Engineer: The site mixes greasy side chains with acidic and basic ones, across strands and loops. How does a binder cover the former without stranding a charge? The target is UPF0102 protein AUR04nite_35040 from Micrococcaceae, possibly a single domain of it.

Target sequence: MSKTEQQLLGDRGEQAATDFLRQRGYTILDRNWRCKSGELDLIVQDAVGRYIGVEVKTRSSKRYGTGFEAVNSAKYRRLQRLMILWGKSHQTYIAQVRIDVVEVYVLVQGGIVIEHLEDVRS

Starting nanobody: QVQLVESGGGLVQPGGSLRLSCAASGFTFSRYRMNWYRQVPGQGLEWVTSIIRVGLPFYADSVKGRFTVSRDNPKSTVSLQMNSLKPEDTGVYYCMAEQPYFGGKKHWGQGTQVTVSS

The two are predicted to dock like this:
């Protein structure tokens, strides 16, 4: 089974997000975790032990307006619920859920620009 | 109170240049995407350029290579350098700030007139 160009772009973006977060001192706890209720792209822990769910959005640099806003209120609440479920399945109580978004822009010439949006409901 | 104030508009001959500036206050500028739109006579509101928080720009095809957007987060300003201006660039140019995700509010300036004419 060969991957599509879009799947390869997404895989590249997720790896870039992982590398970016590791370089900034986050510990990667889980990737692509799935349950009946959905999936989480990344679960990470910061230096003070806070659990953070990370949504990774990979974009090729294209025209303005296409896909810029990808996390609405319903998606946000679902991500919060998934973090609680992840905690339960790992015998970990998550007292406060934090959701971050990492946007990965893949440039025409292959370079990468990352925008890390911390705690997107604060 | 949120404010966006555009400046730098004026009358210029075809082939000329103008530099627009947009000064922001009343919100955390560095958390916002900044945009330029223009109201072109007979065409409604047209997107011109955007620049995300970390400085990556995006341009409409009609202005690529002629316009350059930049931002200065410490000074809470966004600028638009417009070169090789054409009569079809005539319009009122608006600065717009938006916060990404969760239906964030859009803040608009009052606009500055750009007229490209012989």
């Amino acid at each position: 089974m060969s991957k599509t160009e879009q799947q390869l772009l997404g895989d590249r973006g997720e790896q870039a997000a992982t590398d970016f977060l590791r370089q900034r001192g986050y510990t990667i706890l889980d990737r692509n975790w799935r349950c009946k209720s959905g999936e989480l792209d990344l679960i990470v822990q910061d230096a003070v032990g806070r659990y953070i769910g990370v949504e990774v959005k990979t974009r090729s640099s294209k025209r303005y307006g296409t896909g810029f806003e990808a996390v609405n209120s319903a998606k946000y609440r679902r991500l919060q619920r998934l973090m609680i479920l992840w905690g339960k399945s790992h015998q970990t109580y998550i007292a406060q859920v934090r959701i971050d978004v990492v946007e990965v822009y893949v440039l025409v010439q292959g370079g990468i620009v990352i925008e890390h949006l911390e705690d997107v409901r604060s | 109170q949120v404010q966006l104030v555009e400046s730098g508009g004026g009358l210029v001959q075809p082939g000329g240049s103008l530099r627009l500036s947009c000064a922001a206050s009343g919100f955390t500028f560095s958390r916002y995407r900044m945009n330029w739109y223009r109201q072109v006579p007979g065409q409604g509101l047209e997107w011109v350029t955007s620049i995300i928080r970390v400085g990556l720009p995006f341009y409409a095809d009609s202005v690529k290579g002629r316009f350059t957007v930049s931002r200065d987060n410490p000074k809470s300003t966004v600028s638009l350098q417009m070169n090789s201006l054409k009569p079809e660039d005539t319009g009122v140019y608006y600065c717009m700030a938006e916060q990404p995700y969760f239906g964030g509010k859009k803040h608009w300036g009052q606009g500055t007139q750009v007229t490209v004419s012989s």

Analyst: Every structure and outcome here is computed, and no affinity is measured. Numbering runs sequentially along each chain, with no antibody scheme. Each trial is compared with the template, the best design so far.

Engineer: What would you anticipate from I52Y in the binder's CDR2?

Analyst: A decline in predicted binding. Ile52 rests against the target's Tyr105, whereas the tyrosine variant has no reliable pose. The ring may be too bulky here.

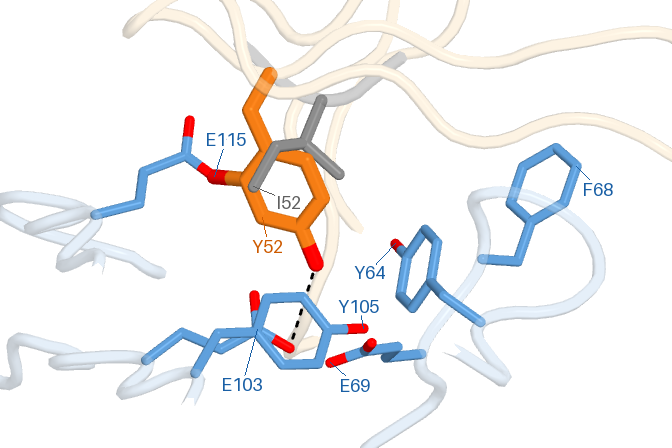
I52Y beside target Tyr105 and Glu115, with the old side chain gray, the new one orange and target residues blue. These views use one predicted model apiece and draw its polar contacts as dashes; only those that persist from model to model count as bonds in the text.

Engineer: How do you rate P100G, in CDR3?

Analyst: Most likely neutral for predicted binding. Pro100 only grazes the target's Leu117 and glycine makes no lasting contact, so little seems to be lost.

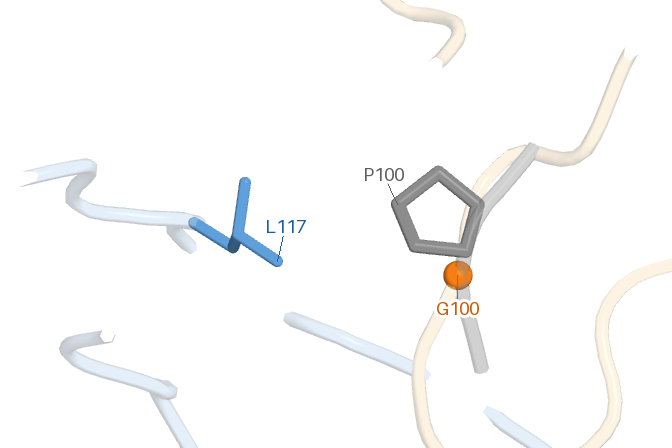
P100G with target Leu117.

Engineer: Would R53W, in CDR2, bind more weakly or more strongly?

Analyst: Probably neither; the predictions are roughly equal. Tryptophan gives up the salt bridge to the target's Glu115 and the contact with Leu117, but still lies against Glu115 and keeps the backbone hydrogen bond to it. Small gains elsewhere may compensate.

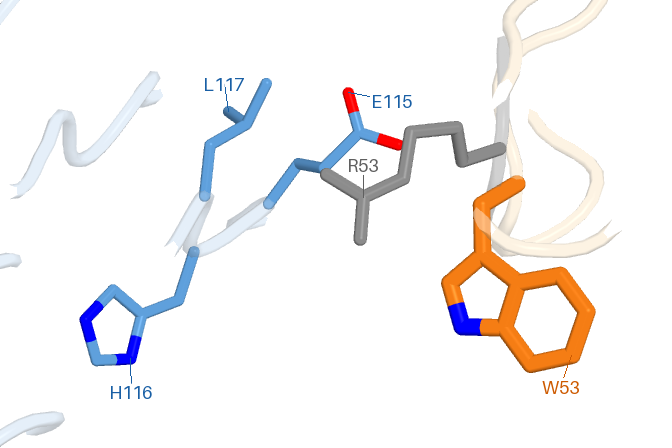
R53W with target Glu115, His116 and Leu117.

Engineer: Is I52P predicted to strengthen or weaken binding?

Analyst: To weaken it greatly. Isoleucine's contact with the target's Tyr105 gives way to an uncertain pose. Proline lacks a backbone NH and may distort CDR2.

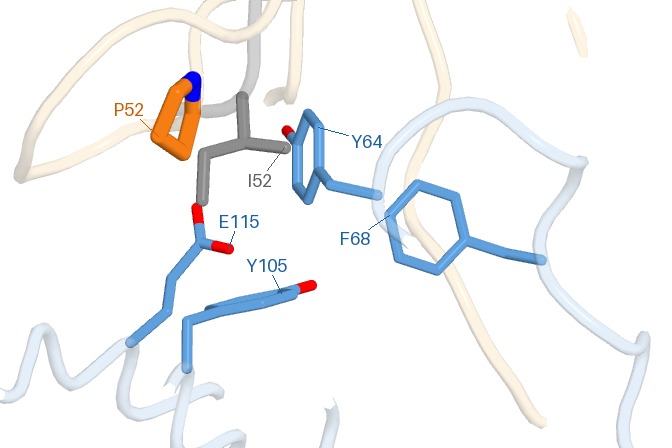
I52P with target Tyr64, Tyr105 and Glu115.

Engineer: What do you expect from Y101K+G103N, in CDR3?

Analyst: Essentially no change in predicted binding. Tyr101 hydrogen-bonds to the target's Glu103 and nestles among residues including Val71, Val101 and Leu117, while lysine merely brushes Val120 and Arg121. Binder position 103 stays out of steady contact either way. The contacts don't explain why the loss costs so little.

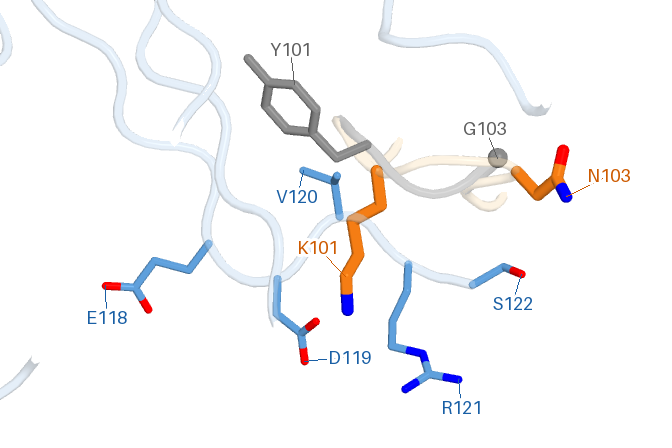
Y101K+G103N near target Val120 and Arg121, with the old binder laid onto the new pose.

Engineer: Your rating for L56Y, in CDR2?

Analyst: Most likely beneficial to predicted binding, so it enters the template. Leucine touches the target's Tyr105, Leu107 and Val113. Tyrosine leaves Tyr105, but its broad ring may cover the aliphatic pair better.

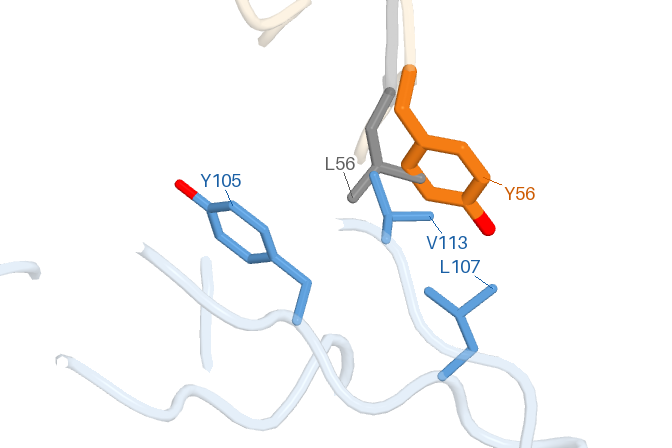
L56Y with target Tyr105, Leu107 and Val113.

Engineer: Is P100R weaker or stronger than this template?

Analyst: Weaker, the prediction says. Pro100 now sits against the target's Phe68. Arginine hydrogen-bonds to that residue's backbone and forms a salt bridge with Glu103, but comes close to the target's Arg59. Repulsion may outweigh the new bonds.

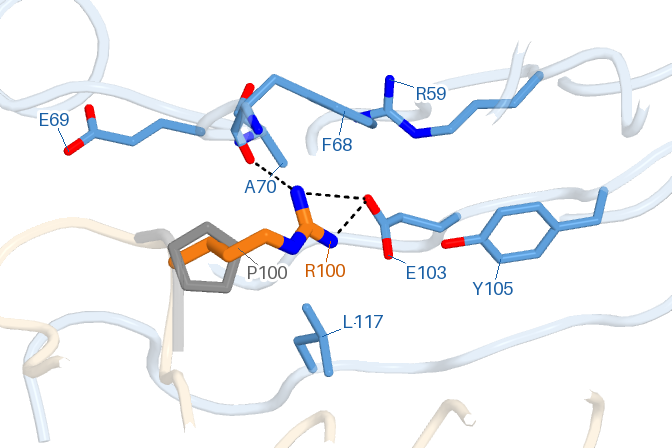
P100R with target Arg59, Phe68 and Glu103.

Engineer: Does R33K, in CDR1, strengthen or weaken predicted binding?

Analyst: Neither; it stays about level. Lysine keeps the salt bridge to the target's Glu103 and the hydrogen bond to Tyr105. It loses the bridge to Glu115 but also avoids arginine's closeness to the target's Arg59, perhaps an even trade.

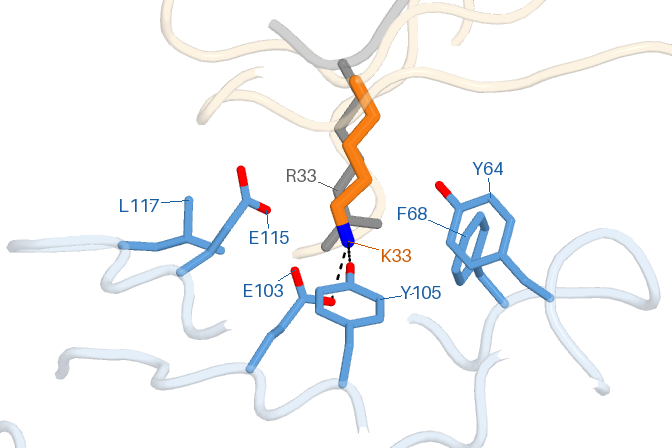
R33K with target Glu103, Tyr105 and Glu115.

Engineer: What would I52P do with Tyr56 in place?

Analyst: Predicted binding declines. Ile52 here meets the target's Tyr64, Tyr105 and Glu115, while proline only skims Tyr64 and Glu115. The binder's Arg33 also loses its hydrogen bond to Tyr105. Proline seems to fill the space poorly.

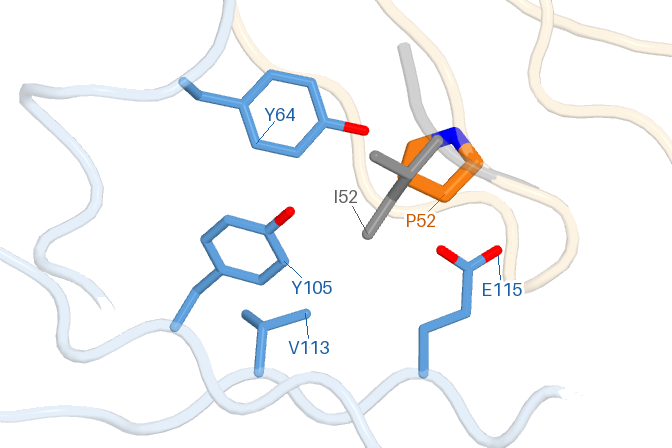
I52P with target Tyr64, Tyr105, Val113 and Glu115.

Engineer: How does Y56R rate?

Analyst: Very harmful to predicted binding, with no dependable pose. The target's Leu107 and Val113 accommodate leucine or tyrosine, but presumably offer a charged group nothing in return for shedding its water.

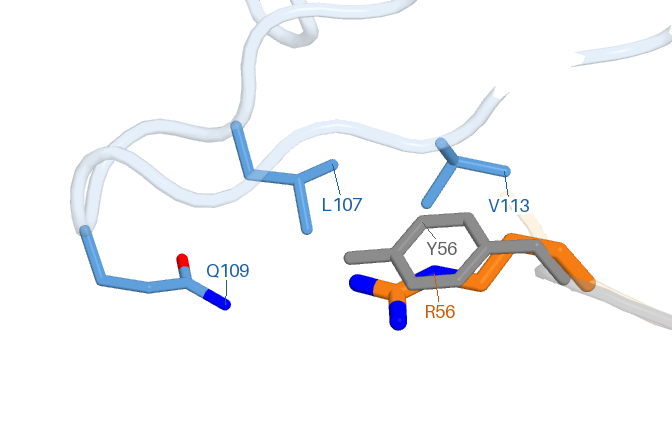
Y56R with target Leu107, Gln109 and Val113.

Engineer: Would I52L+F102Y, spanning CDR2 and CDR3, bind more weakly or more strongly?

Analyst: More strongly, by prediction, and both edits join the template. Leu52 keeps the target's Tyr105 and Glu115 but leaves Tyr64. Tyr102 retains phenylalanine's contact with Val120, drops Val71, Asn72, Tyr76 and Arg121, and hydrogen-bonds to the backbone of Glu118. The binder's Tyr101 also gains hydrogen bonds to the target's Arg59 and the backbone of Arg121. Neither edit can be credited alone.

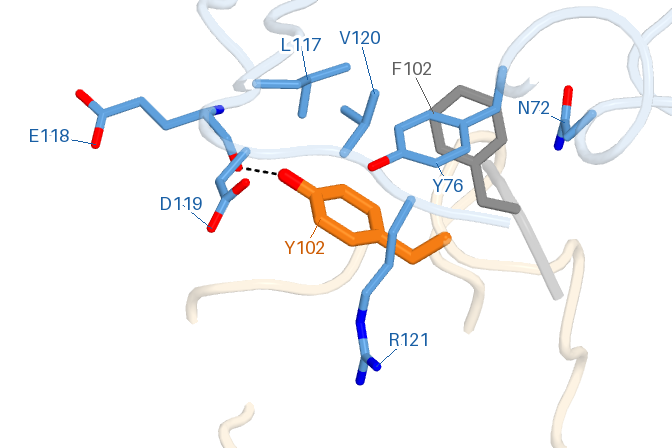
F102Y with target Glu118, Val120 and Arg121.

Engineer: Is Y101L predicted to strengthen or weaken binding?

Analyst: To weaken it. Tyr101 now reaches the target's Lys57, Val101, Glu103, Leu117 and Val120, and hydrogen-bonds to Arg59, Glu103 and Arg121. Leucine holds only Val120, and the binder's Tyr102 loses its bond to Glu118. Given the neutral Y101K+G103N trial, reliance on tyrosine may be specific to this newer arrangement.

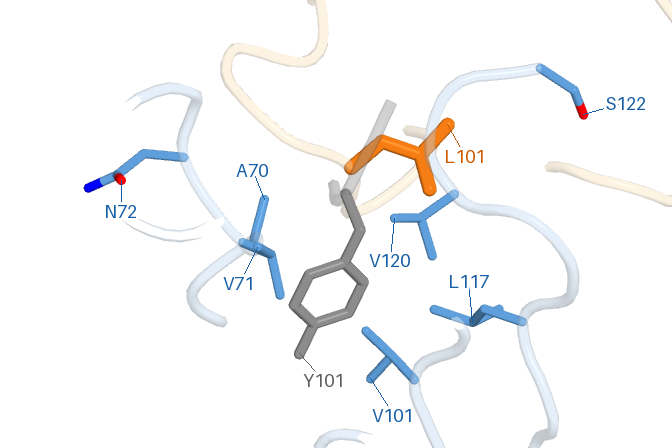
Y101L with target Val71, Val101, Leu117 and Val120.

Engineer: What outcome do you anticipate for R33Y?

Analyst: An improvement in predicted binding, which is carried forward. Arginine's salt bridges to the target's Glu103 and Glu115 go, but tyrosine lies against both and Phe68, and hydrogen-bonds to Glu103. The binder's Arg53 picks up a bridge to Glu115. A ring with a polar tip seems to suit this mixed patch.

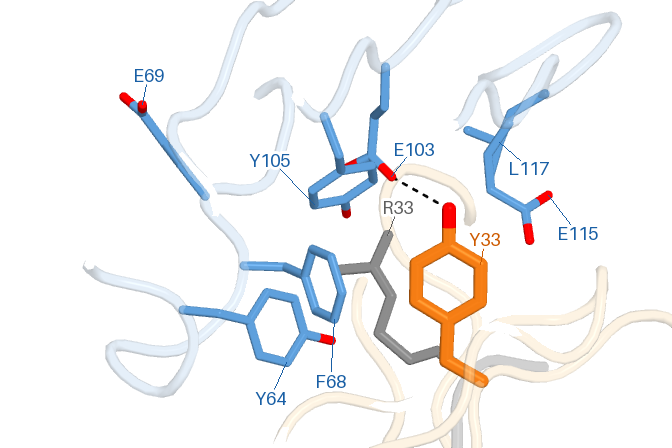
R33Y with target Phe68, Glu103 and Glu115.

Engineer: How would you rate Y101F?

Analyst: Most likely harmful to predicted binding. Only the hydroxyl is removed, yet the pose shifts, the hydrogen bonds to the target's Arg59, Glu103 and Arg121 vanish, and phenylalanine touches just Val120. In this template, the hydroxyl appears to hold the ring in place.

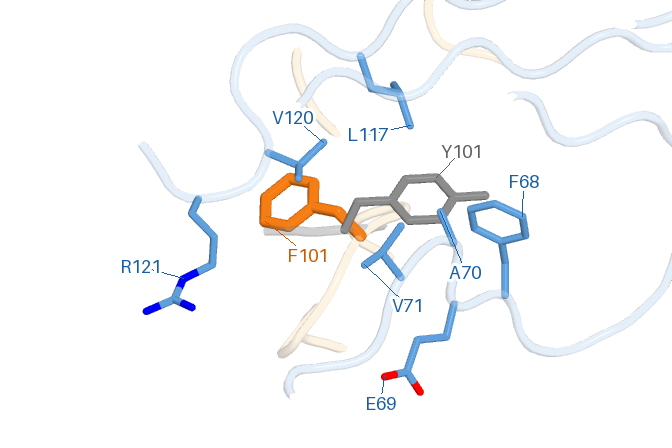
Y101F with target Val71, Leu117, Val120 and Arg121.

Engineer: Is Y33N weaker or stronger?

Analyst: Far weaker in the prediction. Asparagine loses tyrosine's hold on the target's Phe68 and Glu103, scarcely reaching Tyr105 and Glu115. The binder's Glu98 and Pro100 also come off Phe68. Arginine, lysine and tyrosine all reach Glu103, so asparagine is probably too short.

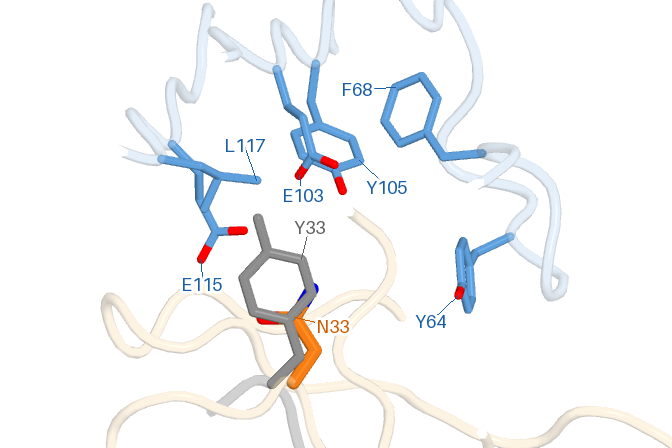
Y33N with target Phe68, Glu103, Tyr105 and Glu115.

Engineer: Does L52F strengthen or weaken predicted binding?

Analyst: It weakens it sharply. Phenylalanine keeps leucine's contacts with the target's Tyr105 and Glu115 and adds Val113, but the binder's Tyr33 no longer presses against Glu103. Together with I52Y, this suggests that an aromatic ring crowds the spot.

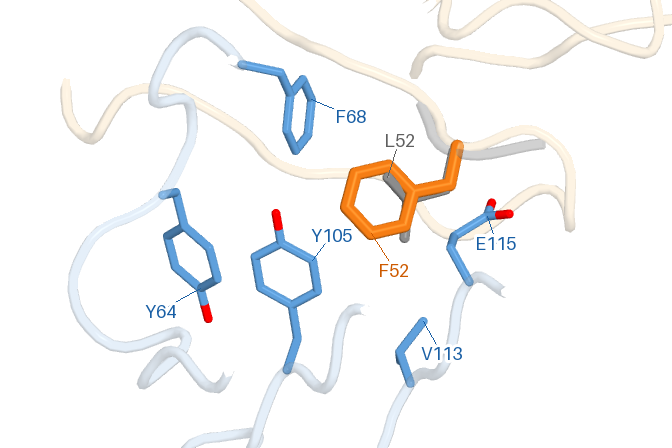
L52F with target Tyr105, Val113 and Glu115.

Engineer: Which design is best overall?

Analyst: The one carrying R33Y+I52L+L56Y+F102Y. Its predicted binding is far better than the starting nanobody's, though the modelled interface is only moderately confident.

Final sequence: QVQLVESGGGLVQPGGSLRLSCAASGFTFSRYYMNWYRQVPGQGLEWVTSILRVGYPFYADSVKGRFTVSRDNPKSTVSLQMNSLKPEDTGVYYCMAEQPYYGGKKHWGQGTQVTVSS

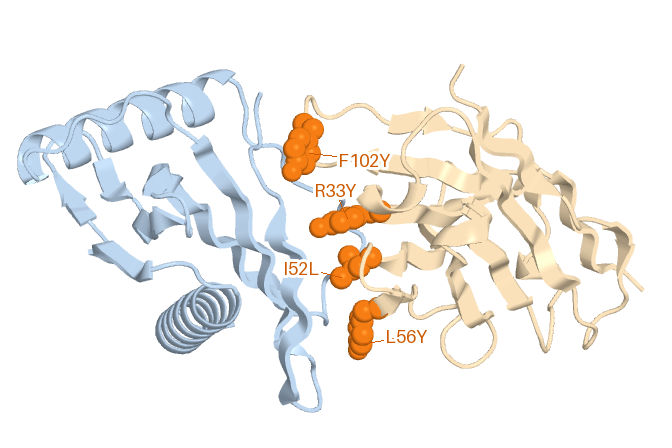
The final complex, with the target pale blue, the binder pale orange and side chains that differ from the start as orange spheres.

Engineer: So what does this target want from a binder?

Analyst: The predictions favor tyrosine at binder position 33, facing the target's Phe68 and Glu103, and at 56, covering Leu107 and Val113. Position 52 suits a medium aliphatic side chain against Tyr105. In the final arrangement, position 101 needs tyrosine's hydroxyl for the target's Arg59 and Glu103. The binder's Tyr102 bonds to the Glu118 backbone, though its benefit is seen only together with Leu52.

The binder's Arg53 and Val54 hold the target's Glu115 through their backbones, and position 53 tolerates tryptophan in the starting design. The binder's Trp47 and Phe58 rest on the target's Tyr64 but are untested.

The predictions disfavor proline or aromatic rings at binder position 52, arginine at 56 or 100, a short side chain like asparagine at 33, and leucine or phenylalanine at 101.